A lone phenylalanine, the only aromatic residue in the target sequence, sits on a strand beside a helix and neighboring loops. Together they form the site considered here on a DUF1659 domain-containing protein from Enterococcus.

The target sequence is: MIQKLGTKLQVQIEQAGEDKQKKVNFQNVIDNPPEADVVKLGEIMAELSQPGSSLDSVIMTVQSRITKEVE

The starting design, an 84-residue minibinder, is: MSKKELLRKIKRRLKRKARKLKDSGMSKKDKVREADKEVERMVKEMKKKGFSLKDLDDPNSPASNLMVSFALLKMGKFDHLINQ

Folding the sequences together gives this model.
């Protein structure tokens, strides 16, 4: 039996003139979010950043619990 | 107007726009274009009020949840927004 425990997103933003990426975390995301929705979210984060910033990537973490079925 | 109050107004405005676009006779391409324009305006208002990536450090904050809603509008997921 597989139980989904949750989905989290971490948006990686490349900031102009900065060596380190800015990371923005999201919890309470629906299960199996469509890739296009995730990318749109990341693009909005880039808009809130400094001018010249861009979306690098989004890291999606899915946690599941796997147990043996009881007969 | 406070940051918190602005977020509430934008959320309400976002739901109204989603319903209007869903019920419109516009093409899918035109609906997406209108959604992009509306999100761009809302993000500009947020930046003017002093919002930045720092306001999104808490992934459960109203600001963080609003960002997910913006993505849904730009993708034409109007029912998801209306039923939140």
């Amino acid at each position: 039996m597989i139980q989904k425990l949750g989905t989290k997103l971490q948006v990686q933003i490349e900031q102009a003139g900065e060596d380190k990426q800015k990371k923005v975390n999201f919890q309470n995301v629906i299960d199996n979010p469509p890739e296009a929705d995730v990318v749109k979210l990341g693009e909005i984060m880039a808009e809130l950043s400094q001018p010249g910033s861009s979306l690098d990537s989004v890291i999606m973490t899915v946690q599941s619990r796997i147990t043996k079925e009881v007969e | 107007m406070s940051k918190k109050e602005l977020l509430r107004k934008i959320k309400r405005r976002l739901k109204r726009k989603a319903r209007k676009l869903k019920d419109s006779g516009m093409s899918k391409k035109d609906k997406v274009r209108e959604a992009d324009k509306e999100v761009e305006r809302m993000v500009k208002e947020m930046k003017k009020k002093g919002f930045s990536l720092k306001d999104l450090d808490d992934p459960n904050s109203p600001a963080s949840n609003l960002m997910v809603s913006f993505a849904l509008l730009k993708m034409g997921k109007f029912d998801h927004l209306i039923n939140q």

All structures and effects on binding described here are computed, and none has been tested at the bench. Each variant makes one change to the reference, meaning the best binder so far. The first reference is the starting design, which has no reliably modeled position on the target.

Predicted binding after Pro59Leu, in a binder loop, is worse than that of the reference. Leucine removes proline's restraint on the backbone, which may matter for the loop's shape. Neither version is placed well enough for contacts to explain the result, and proline stays.

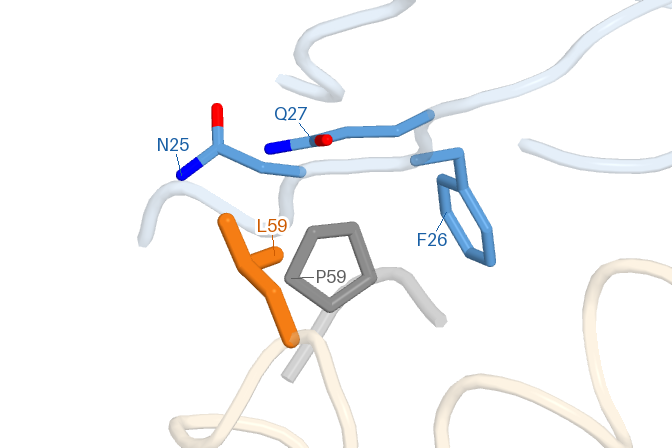
Pro59Leu near target Asn25, Phe26 and Gln27, with the old side chain in gray, the new one in orange and target residues in blue. Throughout, dashed lines are the polar contacts of just the one model drawn; the text goes by what most predictions agree on, which may be fewer bonds.

With Leu53Lys, in helix 3, the binder is expected to hold the target less firmly. Its placement is uncertain before and after. Trading a hydrophobic side chain for a charged one could remove useful packing, but that is an inference from chemistry alone. Leucine is retained.

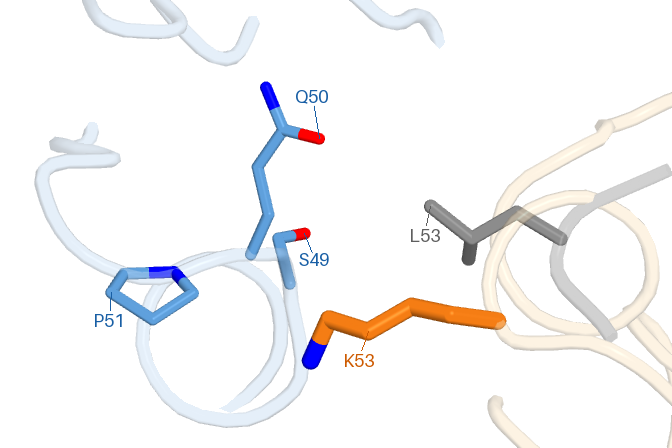
Leu53Lys near target Ser49, Gln50 and Pro51, with the old binder laid onto the new pose.

The Ala71Asn variant, altered in binder helix 4, is predicted to lose affinity and is set aside. Asparagine is larger, more polar and less at home in a helix than alanine. Any of these could contribute, though neither complex is modeled reliably enough to tell.

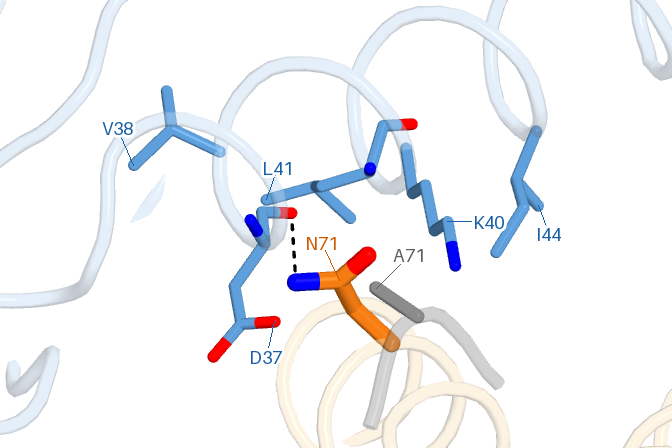
Ala71Asn near target Asp37, Val38, Lys40, Leu41 and Ile44.

Once Lys47Thr is introduced in helix 2, the design becomes a weaker binder in the model, so lysine stays. A long, positive side chain gives way to a short, beta-branched one that generally suits helices less well. There are no trustworthy contacts to compare.

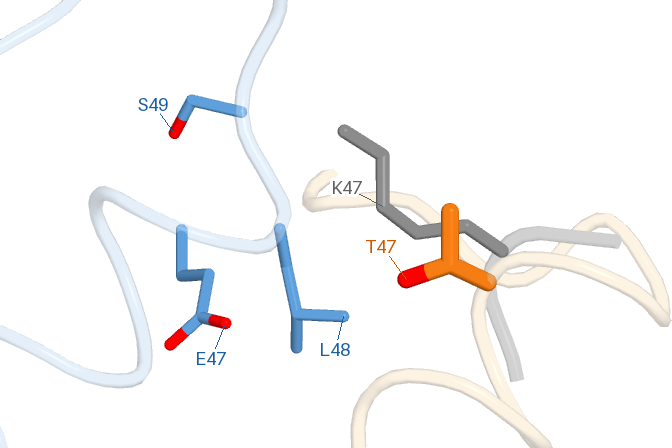
Lys47Thr near target Glu47, Leu48 and Ser49.

Computed binding after Lys47His is worse than that of the reference, and the binder's position remains unclear. Histidine and threonine both lack lysine's flexible reach and dependable positive charge, so one of those features may be useful here. The starting design is still the reference.

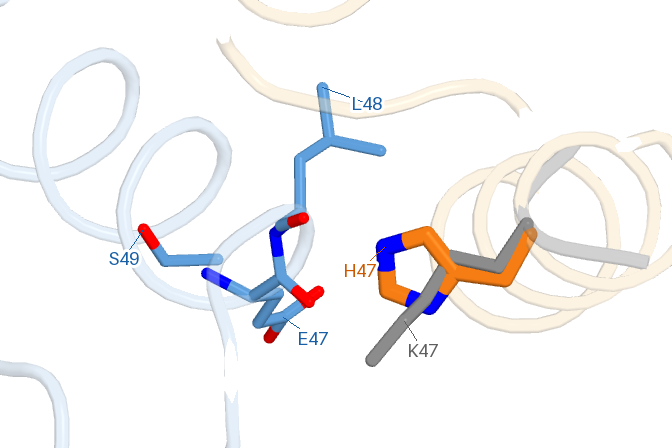
Lys47His near target Glu47, Leu48 and Ser49.

With Lys74His, in helix 4, the binder is predicted to hold the target more firmly. It now takes up a well-defined position, with His74 resting against target Lys40. A lysine here would bring two positive charges together, so the mostly neutral histidine plausibly relieves a repulsion while offering a flat surface for packing. This variant becomes the reference.

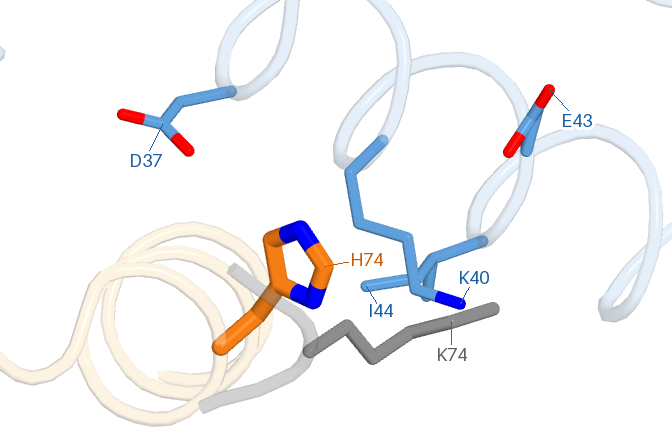
Lys74His near target Asp37, Lys40, Glu43 and Ile44.

The Ala71Tyr variant is expected to lose a great deal of affinity. In the reference, the methyl group of binder Ala71 lies against Leu41 on the target helix. With tyrosine, the binder can no longer be placed reliably. Since asparagine also fares worse here, the likely reading is that the two helices meet too closely for a larger side chain. Alanine is kept.

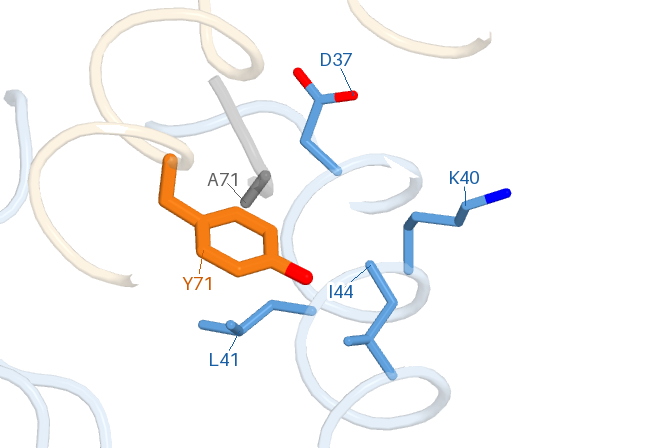
Ala71Tyr near target Asp37, Lys40, Leu41 and Ile44.

Once Leu56Phe is introduced in helix 3, the design is modeled as a tighter binder. Leucine touches target Val24, Met45 and Leu48, while phenylalanine touches the latter two, a nonpolar pair well suited to an aromatic ring. Elsewhere, binder Asn60 gains hydrogen bonds to target Gln27 and Asn28, binder Ser64 meets target Phe26, and binder Glu40 no longer sits close to the like charge of target Glu47. Binder Lys47 does lose its contacts with the target's Glu47 backbone and Leu48. The benefit may come from this wider adjustment as well as from the ring, and Phe56 is carried forward.

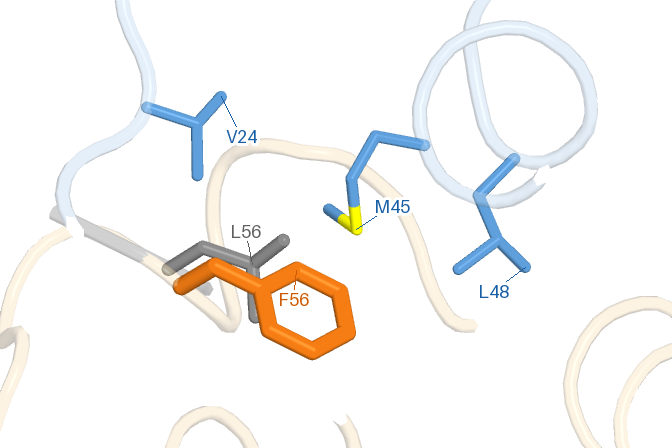
Leu56Phe near target Val24, Met45 and Leu48.

Predicted binding after Ser64Lys, in binder helix 4, is far worse than that of the reference. Like serine, lysine lies against target Phe26, and it adds a hydrogen bond to the backbone of target Asn25. Binder Lys47 and Met67 also gain contacts with target Glu47 and Leu48, respectively. However, binder Leu53 leaves target Val24, and binder Pro59 leaves target Asn25 and Gln27. The long, charged side chain may push the binder off the strand, at a cost the new contacts cannot repay. Serine stays.

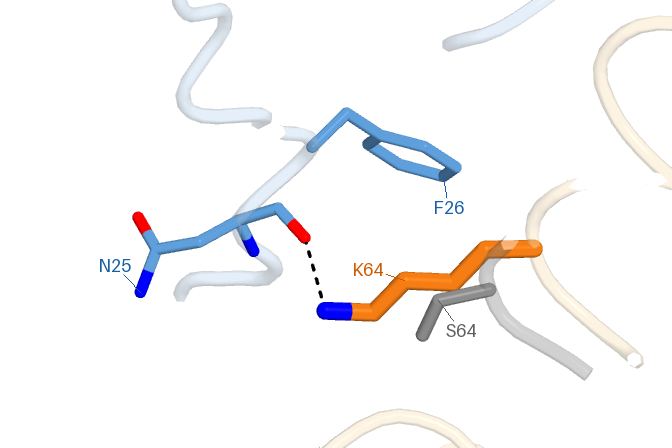
Ser64Lys near target Asn25 and Phe26.

With His80Tyr, in helix 5, the binder is expected to hold the target about as firmly as before. Histidine only grazes Ile30 in a target loop, whereas the larger tyrosine settles against it. The fuller contact brings no clear advantage, which suggests that this position is peripheral. The reference keeps histidine.

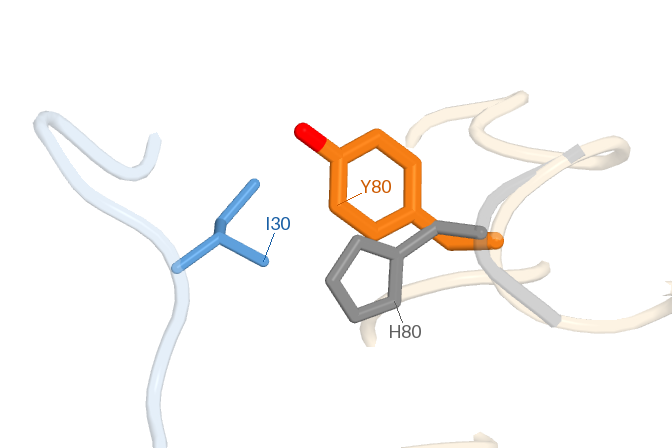
His80Tyr near target Ile30.

The Leu72Arg variant, changed in binder helix 4, is predicted to lose affinity. Leucine makes a hydrophobic contact with target Ile30. Arginine exchanges it for a hydrogen bond to the backbone of target Asn28, and binder Lys77 also loses touch with Ile30. A polar bond that must compete with water is probably a poor substitute for that packing, and the change is dropped.

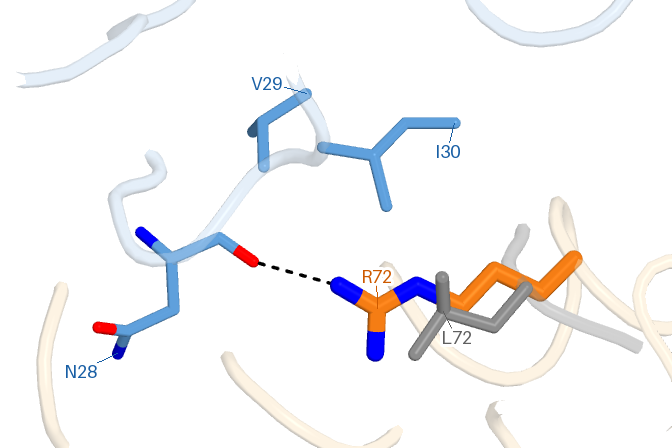
Leu72Arg near target Asn28, Val29 and Ile30.

Once Val68Leu is introduced in helix 4, the design becomes a tighter binder by prediction. Valine touches target Phe26 and Val29, while leucine touches only Phe26, and binder Asn60 gives up its hydrogen bonds to target Gln27 and Asn28. The contacts alone do not explain the gain. Leucine may fit the ring better, or help through its greater preference for helices. Leu68 joins the reference.

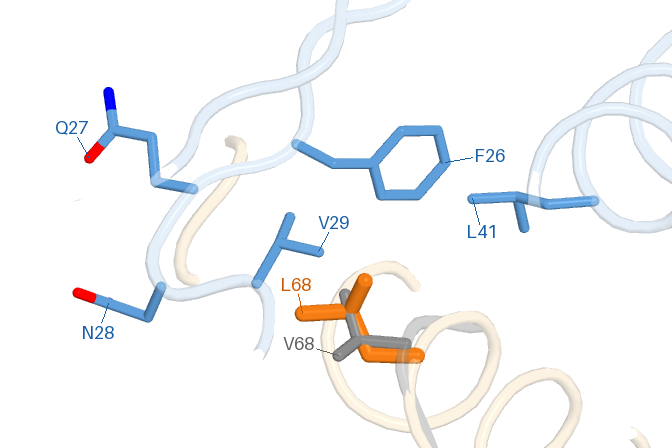
Val68Leu near target Phe26, Gln27, Asn28, Val29 and Leu41.

Modeled binding after Leu72Phe is far worse than that of the reference. The ring keeps leucine's contact with target Ile30 and also reaches Val29, Pro33 and Asp37. Binder Pro59 meets target Phe26, and the hydrogen bonds from binder Asn60 return, but binder Met75 comes away from target Ile30 and Pro34. Both replacements tried at position 72 cost a neighbor its contact with Ile30, so larger side chains may crowd the fit around this loop. Leucine remains.

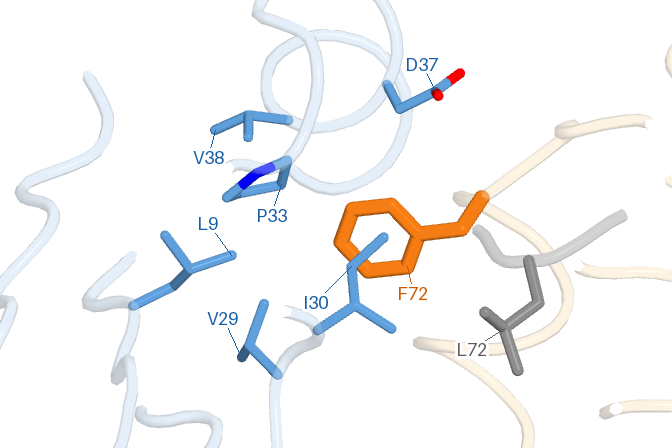
Leu72Phe near target Leu9, Val29, Ile30, Pro33, Asp37 and Val38.

With Val39Ala, in helix 2, the binder is computed to hold the target more firmly. Both side chains touch target Ile44. With alanine, binder Met42 also reaches Ile44, binder Met46 meets target Leu48 as binder Val43 leaves it, and binder Lys47 regains its hydrogen bond to the target Glu47 backbone. The smaller, helix-friendly residue seems to let helix 2 settle better along the target helix. This variant becomes the reference.

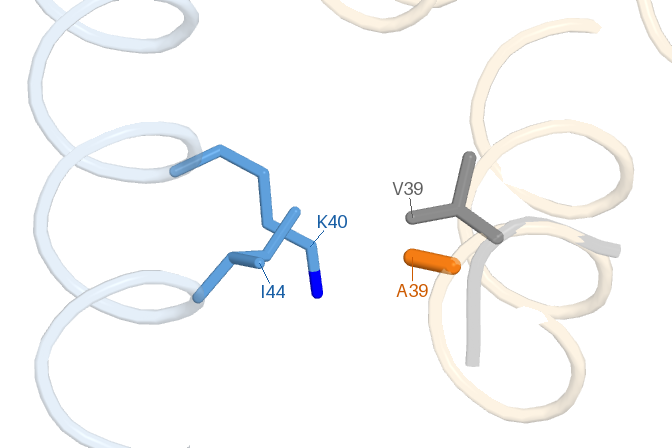
Val39Ala near target Lys40 and Ile44.

The Leu53Ile variant is expected to keep roughly the affinity of the reference. Leucine spans target Ile13, Lys22, Val24, Met45, Leu48 and Ser49. Isoleucine still lies against Lys22, Val24 and Met45, and its backbone forms a hydrogen bond with that of Leu48, while binder Met42 and Met46 lose their contacts with target Ile44 and Leu48. The new bond may offset the reduced packing. With no clear gain, leucine stays.

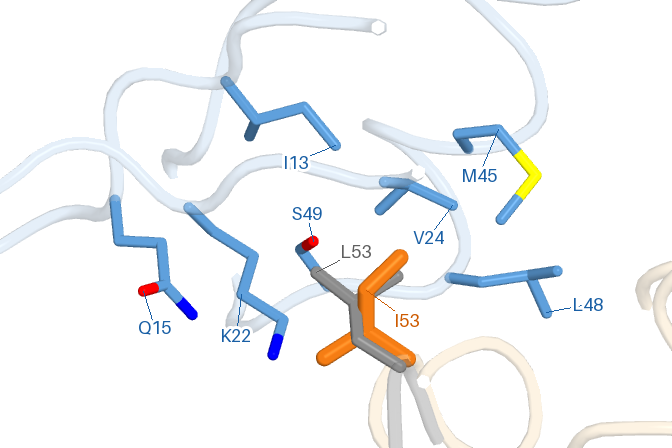
Leu53Ile near target Ile13, Gln15, Lys22, Val24, Met45, Leu48 and Ser49.

Once Leu68Met is introduced, the design is predicted to be neither a tighter nor a weaker binder. Methionine preserves leucine's contact with target Phe26 and extends to target Leu41. Both are nonpolar, favor helices and reach farther than valine, which may be what matters here. The reference is unchanged.

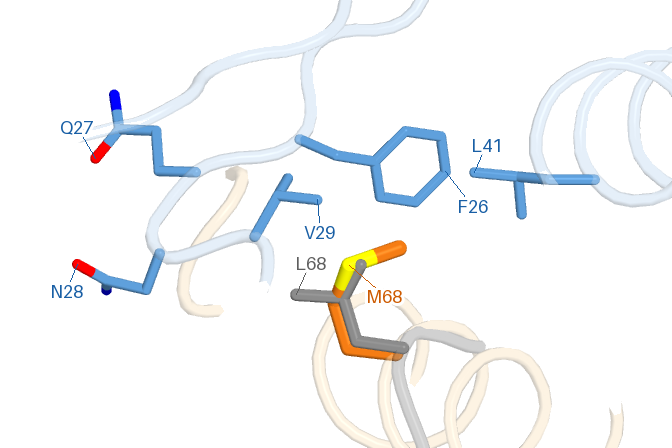
Leu68Met near target Phe26, Gln27, Asn28, Val29 and Leu41.

The best design overall combines Val39Ala, Leu56Phe, Val68Leu and Lys74His. Its predicted binding is far better than that of the starting design, and its interface is modeled with confidence.

Its sequence is: MSKKELLRKIKRRLKRKARKLKDSGMSKKDKVREADKEAERMVKEMKKKGFSLKDFDDPNSPASNLMLSFALLHMGKFDHLINQ

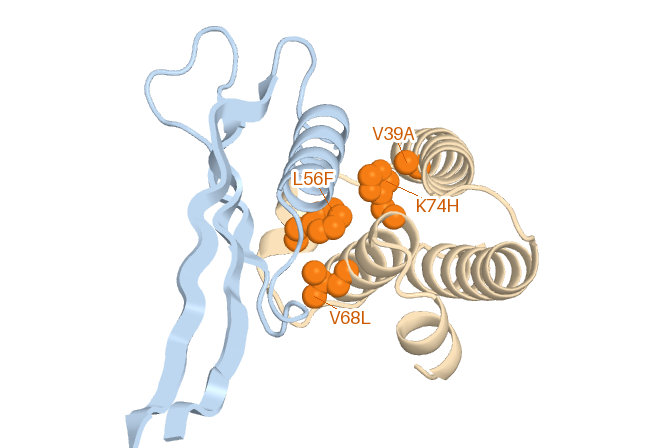
The whole final complex, with the target in pale blue, the binder in pale orange and the side chains that differ from the start as orange spheres.

The predictions favor a binder that covers the nonpolar surface between the target's strand residues Val24 and Phe26 and its helix residues Leu41, Ile44, Met45 and Leu48. On the binder, that means leucine or isoleucine at 53, phenylalanine at 56 and leucine or methionine at 68, supported in the model by Met42, Met46, Met67 and Phe70. Small side chains are preferred where the two proteins appear to come close: alanine at binder positions 39 and 71, and serine at 64.

Around that core, the models favor histidine at binder position 74, which in the final complex lies against target Lys40 and hydrogen bonds to target Asp37, while binder Asp36 forms a salt bridge with the same lysine. They also favor keeping binder Lys47 by the target Glu47 backbone, binder Pro59 by target Gln27, and binder Leu72 alongside Met75 and Lys77 on target Ile30. They argue against lysine at binder positions 53, 64 and 74, and against added bulk at 71 or 72, even when the larger side chain makes new contacts of its own.